Researcher: A tryptophan sits among tyrosines and a phenylalanine at this site on protease synthase and sporulation negative regulatory protein PAI 1, from Bacillota.

The target sequence is: MNLSIRKMEEADIESVQQVAVTSWHTTYEGIIPKGTRDTFLAGAYSEDMLLRRLKGSHFFVAVVDAKVIGFANFSPVTDKGTMELAAIYILPEYQGMGVGTALLEAGKQINRNAAIYIHVEKENKQGTRFYEHKGFKKVEEFTEDFAGQQLQTVRMVLS

The starting minibinder, 88 residues long, is: MRSLEEYFEAIREELRRGNYFRAFIYLLAFALERSGDEEGAEELLREAPRRAFDPSASLDVAFLRSLDEEEFYEFMRELAELAEERRR

A model of the two together, with the target as the first chain:
Amino acid sequence: MNLSIRKMEEADIESVQQVAVTSWHTTYEGIIPKGTRDTFLAGAYSEDMLLRRLKGSHFFVAVVDAKVIGFANFSPVTDKGTMELAAIYILPEYQGMGVGTALLEAGKQINRNAAIYIHVEKENKQGTRFYEHKGFKKVEEFTEDFAGQQLQTVRMVLS
Amino acid sequence: MRSLEEYFEAIREELRRGNYFRAFIYLLAFALERSGDEEGAEELLREAPRRAFDPSASLDVAFLRSLDEEEFYEFMRELAELAEERRR
Repeated sequence: MNLSIRKMEEADIESVQQVAVTSWHTTYEGIIPKGTRDTFLAGAYSEDMLLRRLKGSHFFVAVVDAKVIGFANFSPVTDKGTMELAAIYILPEYQGMGVGTALLEAGKQINRNAAIYIHVEKENKQGTRFYEHKGFKKVEEFTEDFAGQQLQTVRMVLS
Repeated sequence: MRSLEEYFEAIREELRRGNYFRAFIYLLAFALERSGDEEGAEELLREAPRRAFDPSASLDVAFLRSLDEEEFYEFMRELAELAEERRR
């Protein structure tokens, strides 16, 4: 597999839209109503919004054989030296092949001293195992209120 | 039913805390409510935190932190308009 990671360019907008649409419908089938998926995609992945996101954050595309097959979006590094993973989507047929790891590594190159943080619900064992396999380590657990529920959250970091 | 302002503040707080998944669920619930599905919005808020998501997919709201307050509010207003069009 000839995988390369590079910064997204305006010419990639349609390809990024296609990856997002495919990935959302696959990922959220039976979880999020289709009309709601379509609404979000139309807003967040419009050409105008992607141009703004391209300028206001760090956006990388994963390319295999000249085809964009995935992307990741990272927040700017804060004055505390932290960065957030904002989006990571990979076409289903390319999942489990190291593309996510390569996209995460591109994010680390933005500032090697910046830590990447995520929050995962403690009950989501699939999610915590996935991030542990990517090198994230648990650094904090806490209980918080969300929409009238008490939830346990795990904060994980990739250094 | 939560107002646009209530959703806006909830989403901003979750983004500030780095809880992108929860910000995302609030945003989806907002879209559901504006499409006329209040019961679906409340169900999503209650149940989504307990569902396993594909970990190769991420929570797609962090870009809102790159928007200033006016742009963020305008994004939500536009999203509401899109959702309301689906009521018809």

How do they meet?

Modeller: Every structure and binding outcome here is computed, and none is measured. Binder helix 2 reaches from that tryptophan, target Trp24, to a strand surface around target Phe146. A binder loop runs past target Tyr28, while helices 4 and 5 cover the area around target Met49.

Researcher: What does D54S do in that loop?

Modeller: Predicted affinity rises, and this becomes the working design. Binder Asp54 rests against target Thr27, whereas serine meets target Tyr28. A smaller, neutral side chain may settle more easily into this version of the loop.

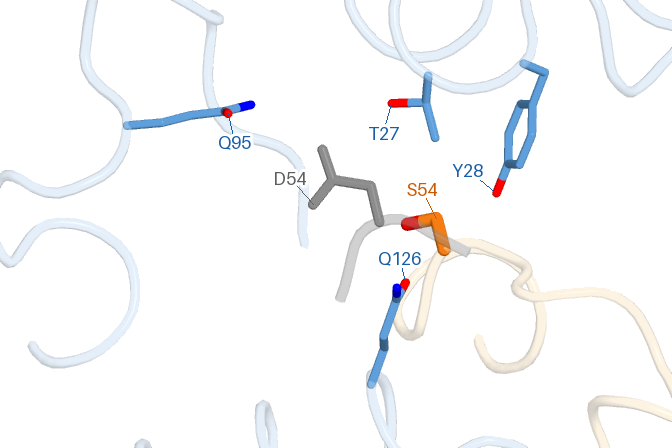
D54S near target Thr27 and Tyr28, with the old side chain gray, the new one orange and target residues blue. Here and below, any dashes link polar atoms that lie close in one sampled model; only those that persist from model to model count as bonds in the text.

Researcher: How about F21P+L59E+F63E?

Modeller: That candidate is predicted to bind far worse. Proline in helix 2 gives up contact with target Glu121, and binder Glu59 only grazes target Ala86 and Ala87. In helix 4, binder Glu63 forms a salt bridge with target Arg53 but leaves target Ala44 and Met49. Lost nonpolar contact is a plausible cause, though no edit is isolated.

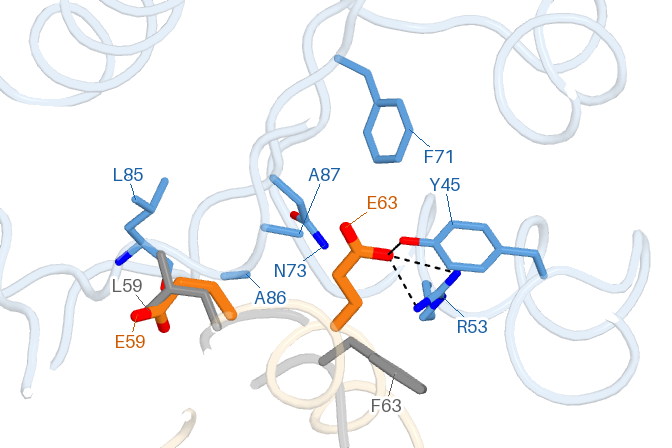
L59E and F63E with target Arg53, Leu85, Ala86 and Ala87.

Researcher: And F63M alone?

Modeller: Predicted affinity falls. Methionine keeps the phenylalanine's partners, target Ala44, Met49 and Arg53, and adds target Phe40, so the contacts don't explain the drop. Perhaps a rigid ring fills this space better than a flexible chain.

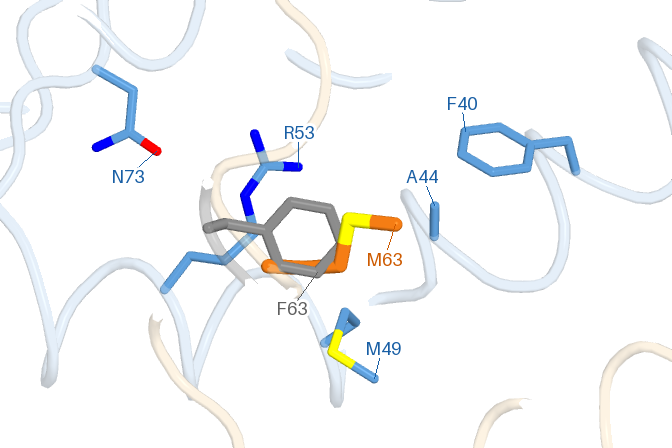
F63M beside target Phe40, Ala44, Met49 and Arg53.

Researcher: What happens with L67R, in the loop after helix 4?

Modeller: It is expected to hurt. Arginine touches target Met49 as leucine does, but also brings a positive charge close to target Arg52. Repulsion is the likely cost.

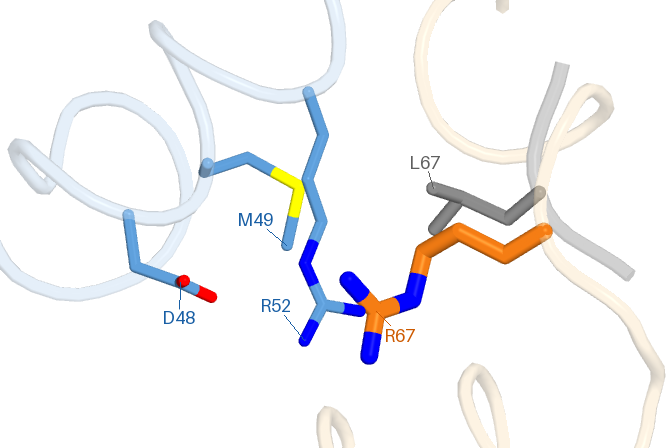
L67R near target Asp48, Met49 and Arg52.

Researcher: What about the loop edits F53A+A57S+L59P?

Modeller: Predicted affinity is lower. Removing the binder's Phe53 ring sacrifices contact with target Ile31 and Ile32, and binder Pro59 only skims the area around target Ala86. Binder Ser57 gains a hydrogen bond to target Thr27, which apparently cannot offset the looser fit. The working design still carries only D54S.

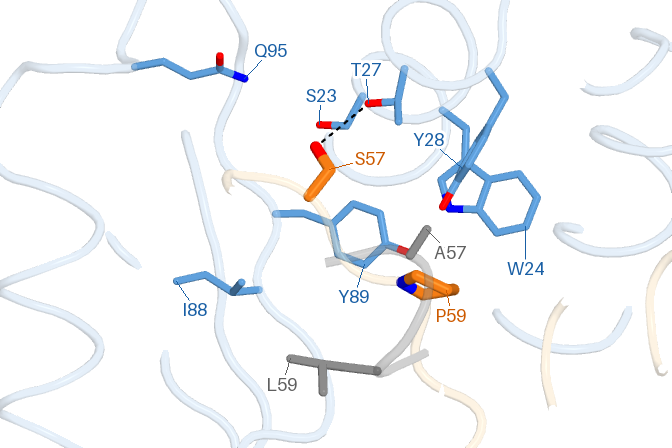
A57S and L59P near target Thr27, Tyr28 and Tyr89, with the old binder overlaid on the new pose.

Researcher: How does A31I fare in helix 2?

Modeller: Predicted affinity increases, and the edit is kept. Alanine hardly reaches target Thr36 and Thr39, while isoleucine sits against both and against target Phe40. The larger hydrophobic side chain probably fills a gap between the helices. Binder Arg22 also changes partners, losing its salt bridge to target Glu121 and bonding to the backbone of target Asp145.

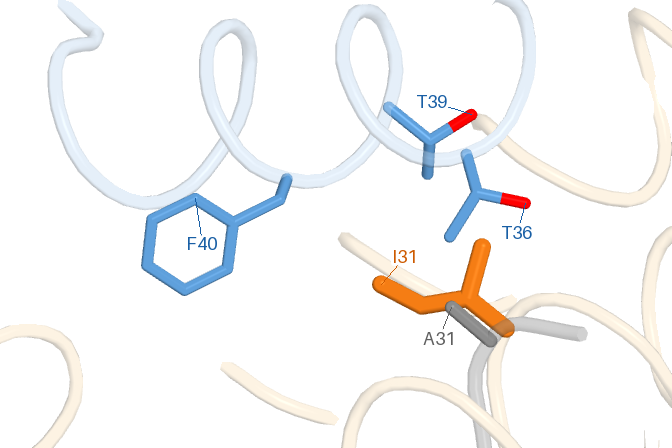
A31I facing target Thr36, Thr39 and Phe40.

Researcher: What comes of F21A+R22K+F63E?

Modeller: Predicted affinity falls sharply. Binder Ala21 loses the ring's contacts with target Glu121 and Leu151. Binder Lys22 keeps the salt bridge to target Glu144 but drops the backbone bond, and binder Glu63 again abandons target Ala44 and Met49. Stripping away both aromatic rings may be the problem, but the effects can't be separated.

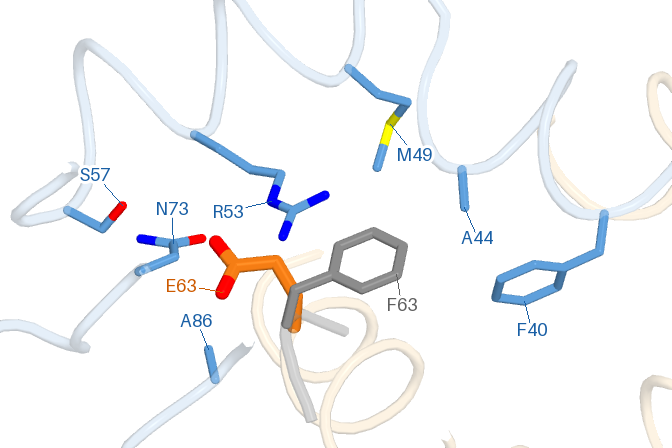
F63E beside target Ala44, Met49 and Arg53.

Researcher: And P55A, in the loop?

Modeller: Predicted affinity is about the same. Proline lies against target Gln126, Gly127 and Tyr131, while alanine only brushes target Asn124. New contacts from binder Asp60 to target Phe40 and Tyr45 may compensate. The working design keeps proline.

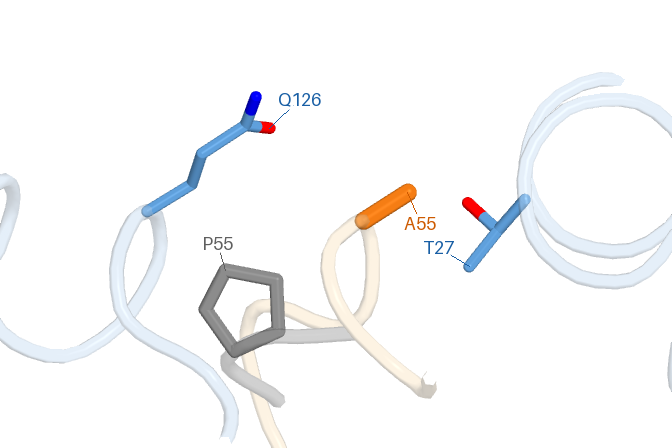
P55A near target Thr27 and Gln126, with the old binder overlaid on the new pose.

Researcher: What does A52L do nearby?

Modeller: It is expected to hurt badly. Alanine makes only glancing contact with target Ile31, and with leucine the binder cannot be placed reliably. The loop may lack room for it, but there are no trustworthy new contacts to show that.

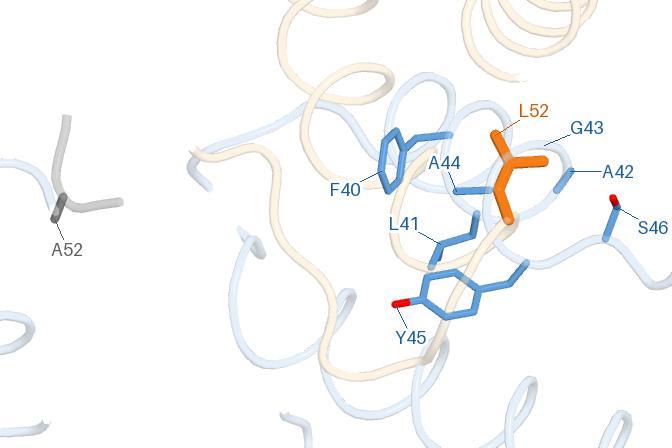
The A52L variant overlaid on the earlier design's pose, with target Phe40, Ala44 and Tyr45.

Researcher: How about R22K+I31H+L59I?

Modeller: Predicted affinity is much lower, and the binder shifts. Binder His31 loses the isoleucine's contact with target Thr36, while binder residue 59 moves from target Leu85 and Ile118 to target Phe40 and Ala44. Binder Lys22 forms salt bridges with target Glu121 and Glu144, so disturbed hydrophobic fit may outweigh favorable charge pairing.

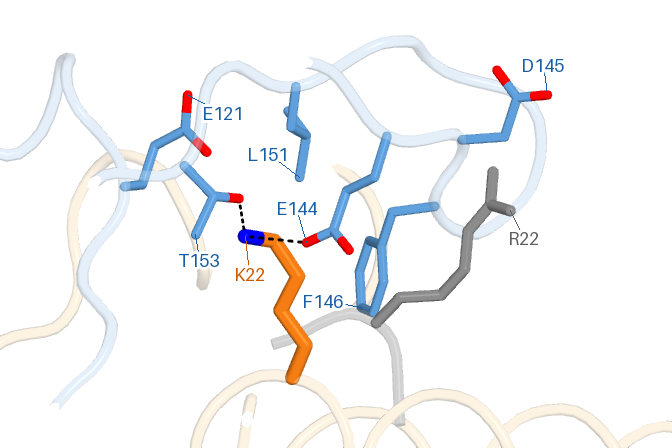
R22K among target Glu121, Glu144, Phe146 and Thr153.

Researcher: What is the outcome for L28K, in helix 2?

Modeller: Predicted affinity decreases steeply. Leucine touches target Ile32 and Thr36, and lysine also reaches target Trp24 and Phe40. That probably buries a charge in a largely nonpolar pocket without an acidic partner, a cost that added contact would not repay.

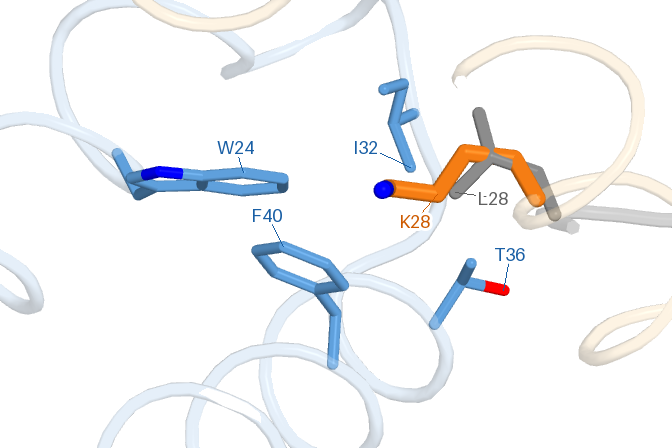
L28K among target Trp24, Ile32, Thr36 and Phe40.

Researcher: And F21L+A57L+F63W?

Modeller: This candidate is predicted to bind better, and all three edits join the working design. Where binder Ala57 scarcely meets target Tyr28, leucine nestles against target Ile88 and Phe130, and its backbone bonds to target Tyr131. Binder Leu21 retains target Glu121 and Leu151, and binder Trp63 retains target Ala44, Met49 and Arg53. The set seems to add a hydrophobic anchor while preserving existing ones, though no single edit can take the credit.

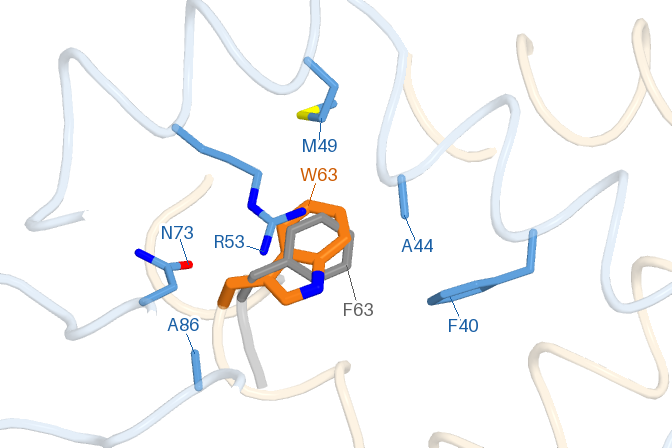
F63W beside target Ala44, Met49 and Arg53.

Researcher: What follows from F24Y+F53K+L82V?

Modeller: Predicted affinity falls a long way. Binder Tyr24 keeps target Trp24 but trades target Tyr28 and Ile32 for Phe40. Binder Lys53 loses the close fit against target Ile31 and Ile32, along with a backbone bond to target Glu121. In helix 5, binder residue 82 moves from target Ala42 to Thr39. Added polarity around the target's isoleucines could be responsible.

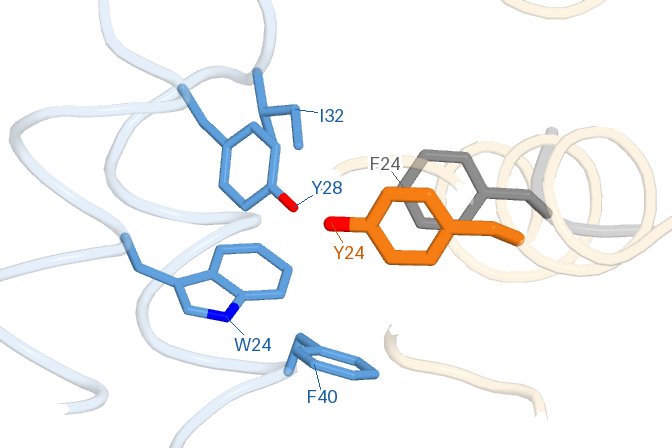
F24Y among target Trp24, Tyr28, Ile32 and Phe40.

Researcher: What about F24I by itself?

Modeller: It is predicted to bind much worse. Isoleucine touches target Trp24 and Phe40 but loses target Tyr28 and Ile32, and the pose changes. Hydrophobicity alone seems insufficient here, and the flat phenylalanine ring probably helps seat helix 2.

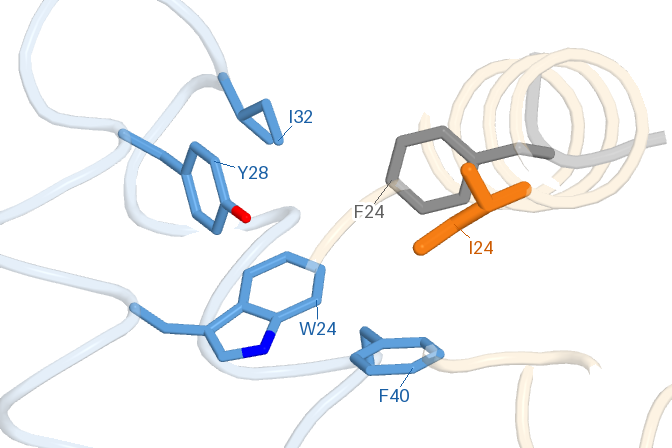
F24I with target Trp24, Tyr28, Ile32 and Phe40.

Researcher: How does P49H, in helix 3, come out?

Modeller: Predicted affinity decreases. Proline fits against target Phe146, Gln149 and Leu151. Histidine keeps target Leu151 and hydrogen-bonds to Gln149, but leaves Phe146 as the binder shifts. The compact proline ring may suit that aromatic surface better.

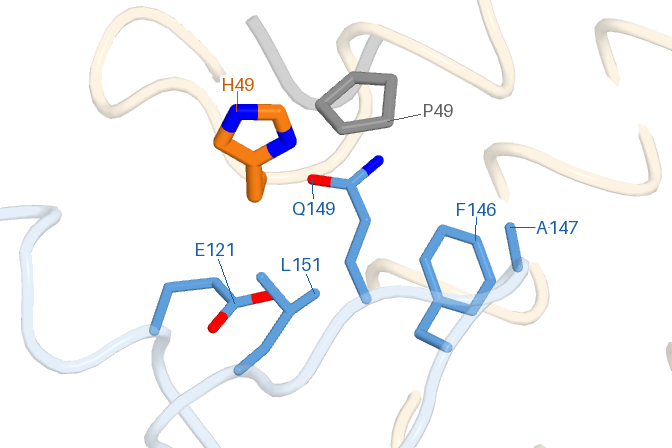
P49H near target Phe146, Gln149 and Leu151.

Researcher: And L21M?

Modeller: That edit is expected to hurt. Methionine keeps the contact with target Glu121 but loses target Leu151. Both leucine and phenylalanine can reach that residue, which suggests the nonpolar contact matters.

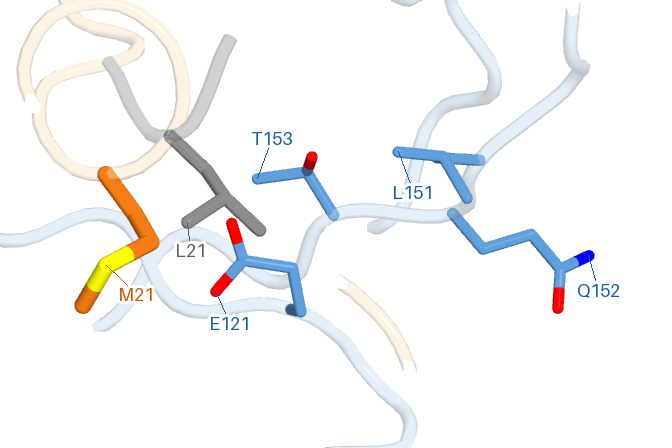
L21M near target Glu121, Leu151 and Thr153.

Researcher: What does L45F+R51V+S58Q do?

Modeller: Predicted affinity is far lower, and the pose moves. Binder Phe45 still meets target Phe146, and binder Val51 gains closer contact with target Ile31 and Ile32. However, binder Ser58 tucks against target Ala87 and bonds to the backbone of target Ile88, and glutamine does neither. That loss may unseat the loop, although the other edits could contribute.

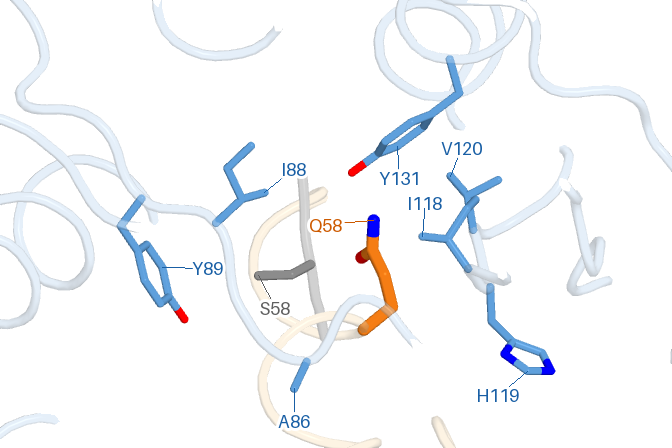
S58Q near target Ile88, His119, Val120 and Tyr131.

Researcher: How about R22K+S54D+S66Y?

Modeller: Predicted affinity is higher, and these edits are carried forward. Binder Ser66, in helix 4, has no consistent partner, whereas tyrosine lies against target Ser75, Pro76 and Glu84 and hydrogen-bonds to that glutamate. Binder Lys22 exchanges the bond to target Asp145 for a salt bridge with target Glu144. The restored binder Asp54 keeps serine's bonds to target Tyr28, Glu121 and Asn124. The tyrosine is an appealing explanation, but it is never tried alone.

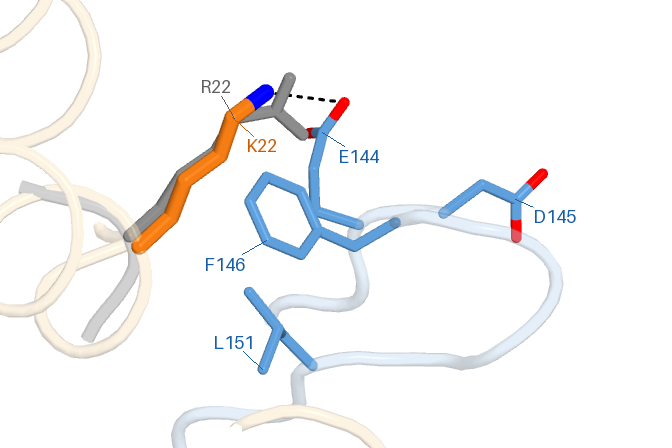
R22K beside target Glu144, Asp145, Phe146 and Leu151.

Researcher: Which design is best overall?

Modeller: The one carrying F21L+R22K+A31I+A57L+F63W+S66Y, with position 54 back to aspartate. It is predicted to bind far better than the start, and its interface is modelled with confidence.

Its sequence is: MRSLEEYFEAIREELRRGNYLKAFIYLLAFILERSGDEEGAEELLREAPRRAFDPSLSLDVAWLRYLDEEEFYEFMRELAELAEERRR

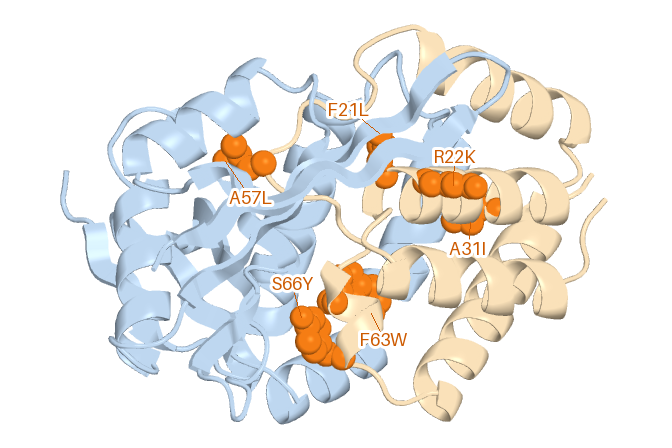
The whole final complex, with the target pale blue, the binder pale orange and side chains that differ from the start as orange spheres.

Researcher: So what does this target want from a binder?

Modeller: The predictions favor a well-fitted nonpolar face on helix 2. Binder Phe24 meets target Trp24 and Tyr28, binder Leu28 and Ile31 cover the area around target Thr36, and binder Leu21 reaches target Leu151. Nearby, they favor compact binder Pro49 against target Phe146, with a positive side chain at binder position 22 near target Glu144.

On helix 4, they favor an aromatic ring at position 63, over target Met49 and Arg53. Binder Tyr66 and the loop's hydrophobic Phe53 and Leu57 and small, hydrogen-bonding Ser58 also look useful, though that evidence comes from combined edits. Binder position 54 accommodates serine or aspartate, depending on context.

The predictions argue against burying a charge at binder position 28, placing a positive one beside target Arg52, putting leucine in place of binder Ala52, or swapping the rings at binder positions 24 and 63 for aliphatic chains. Extra contact is expected to help only where shape and chemistry suit the target surface.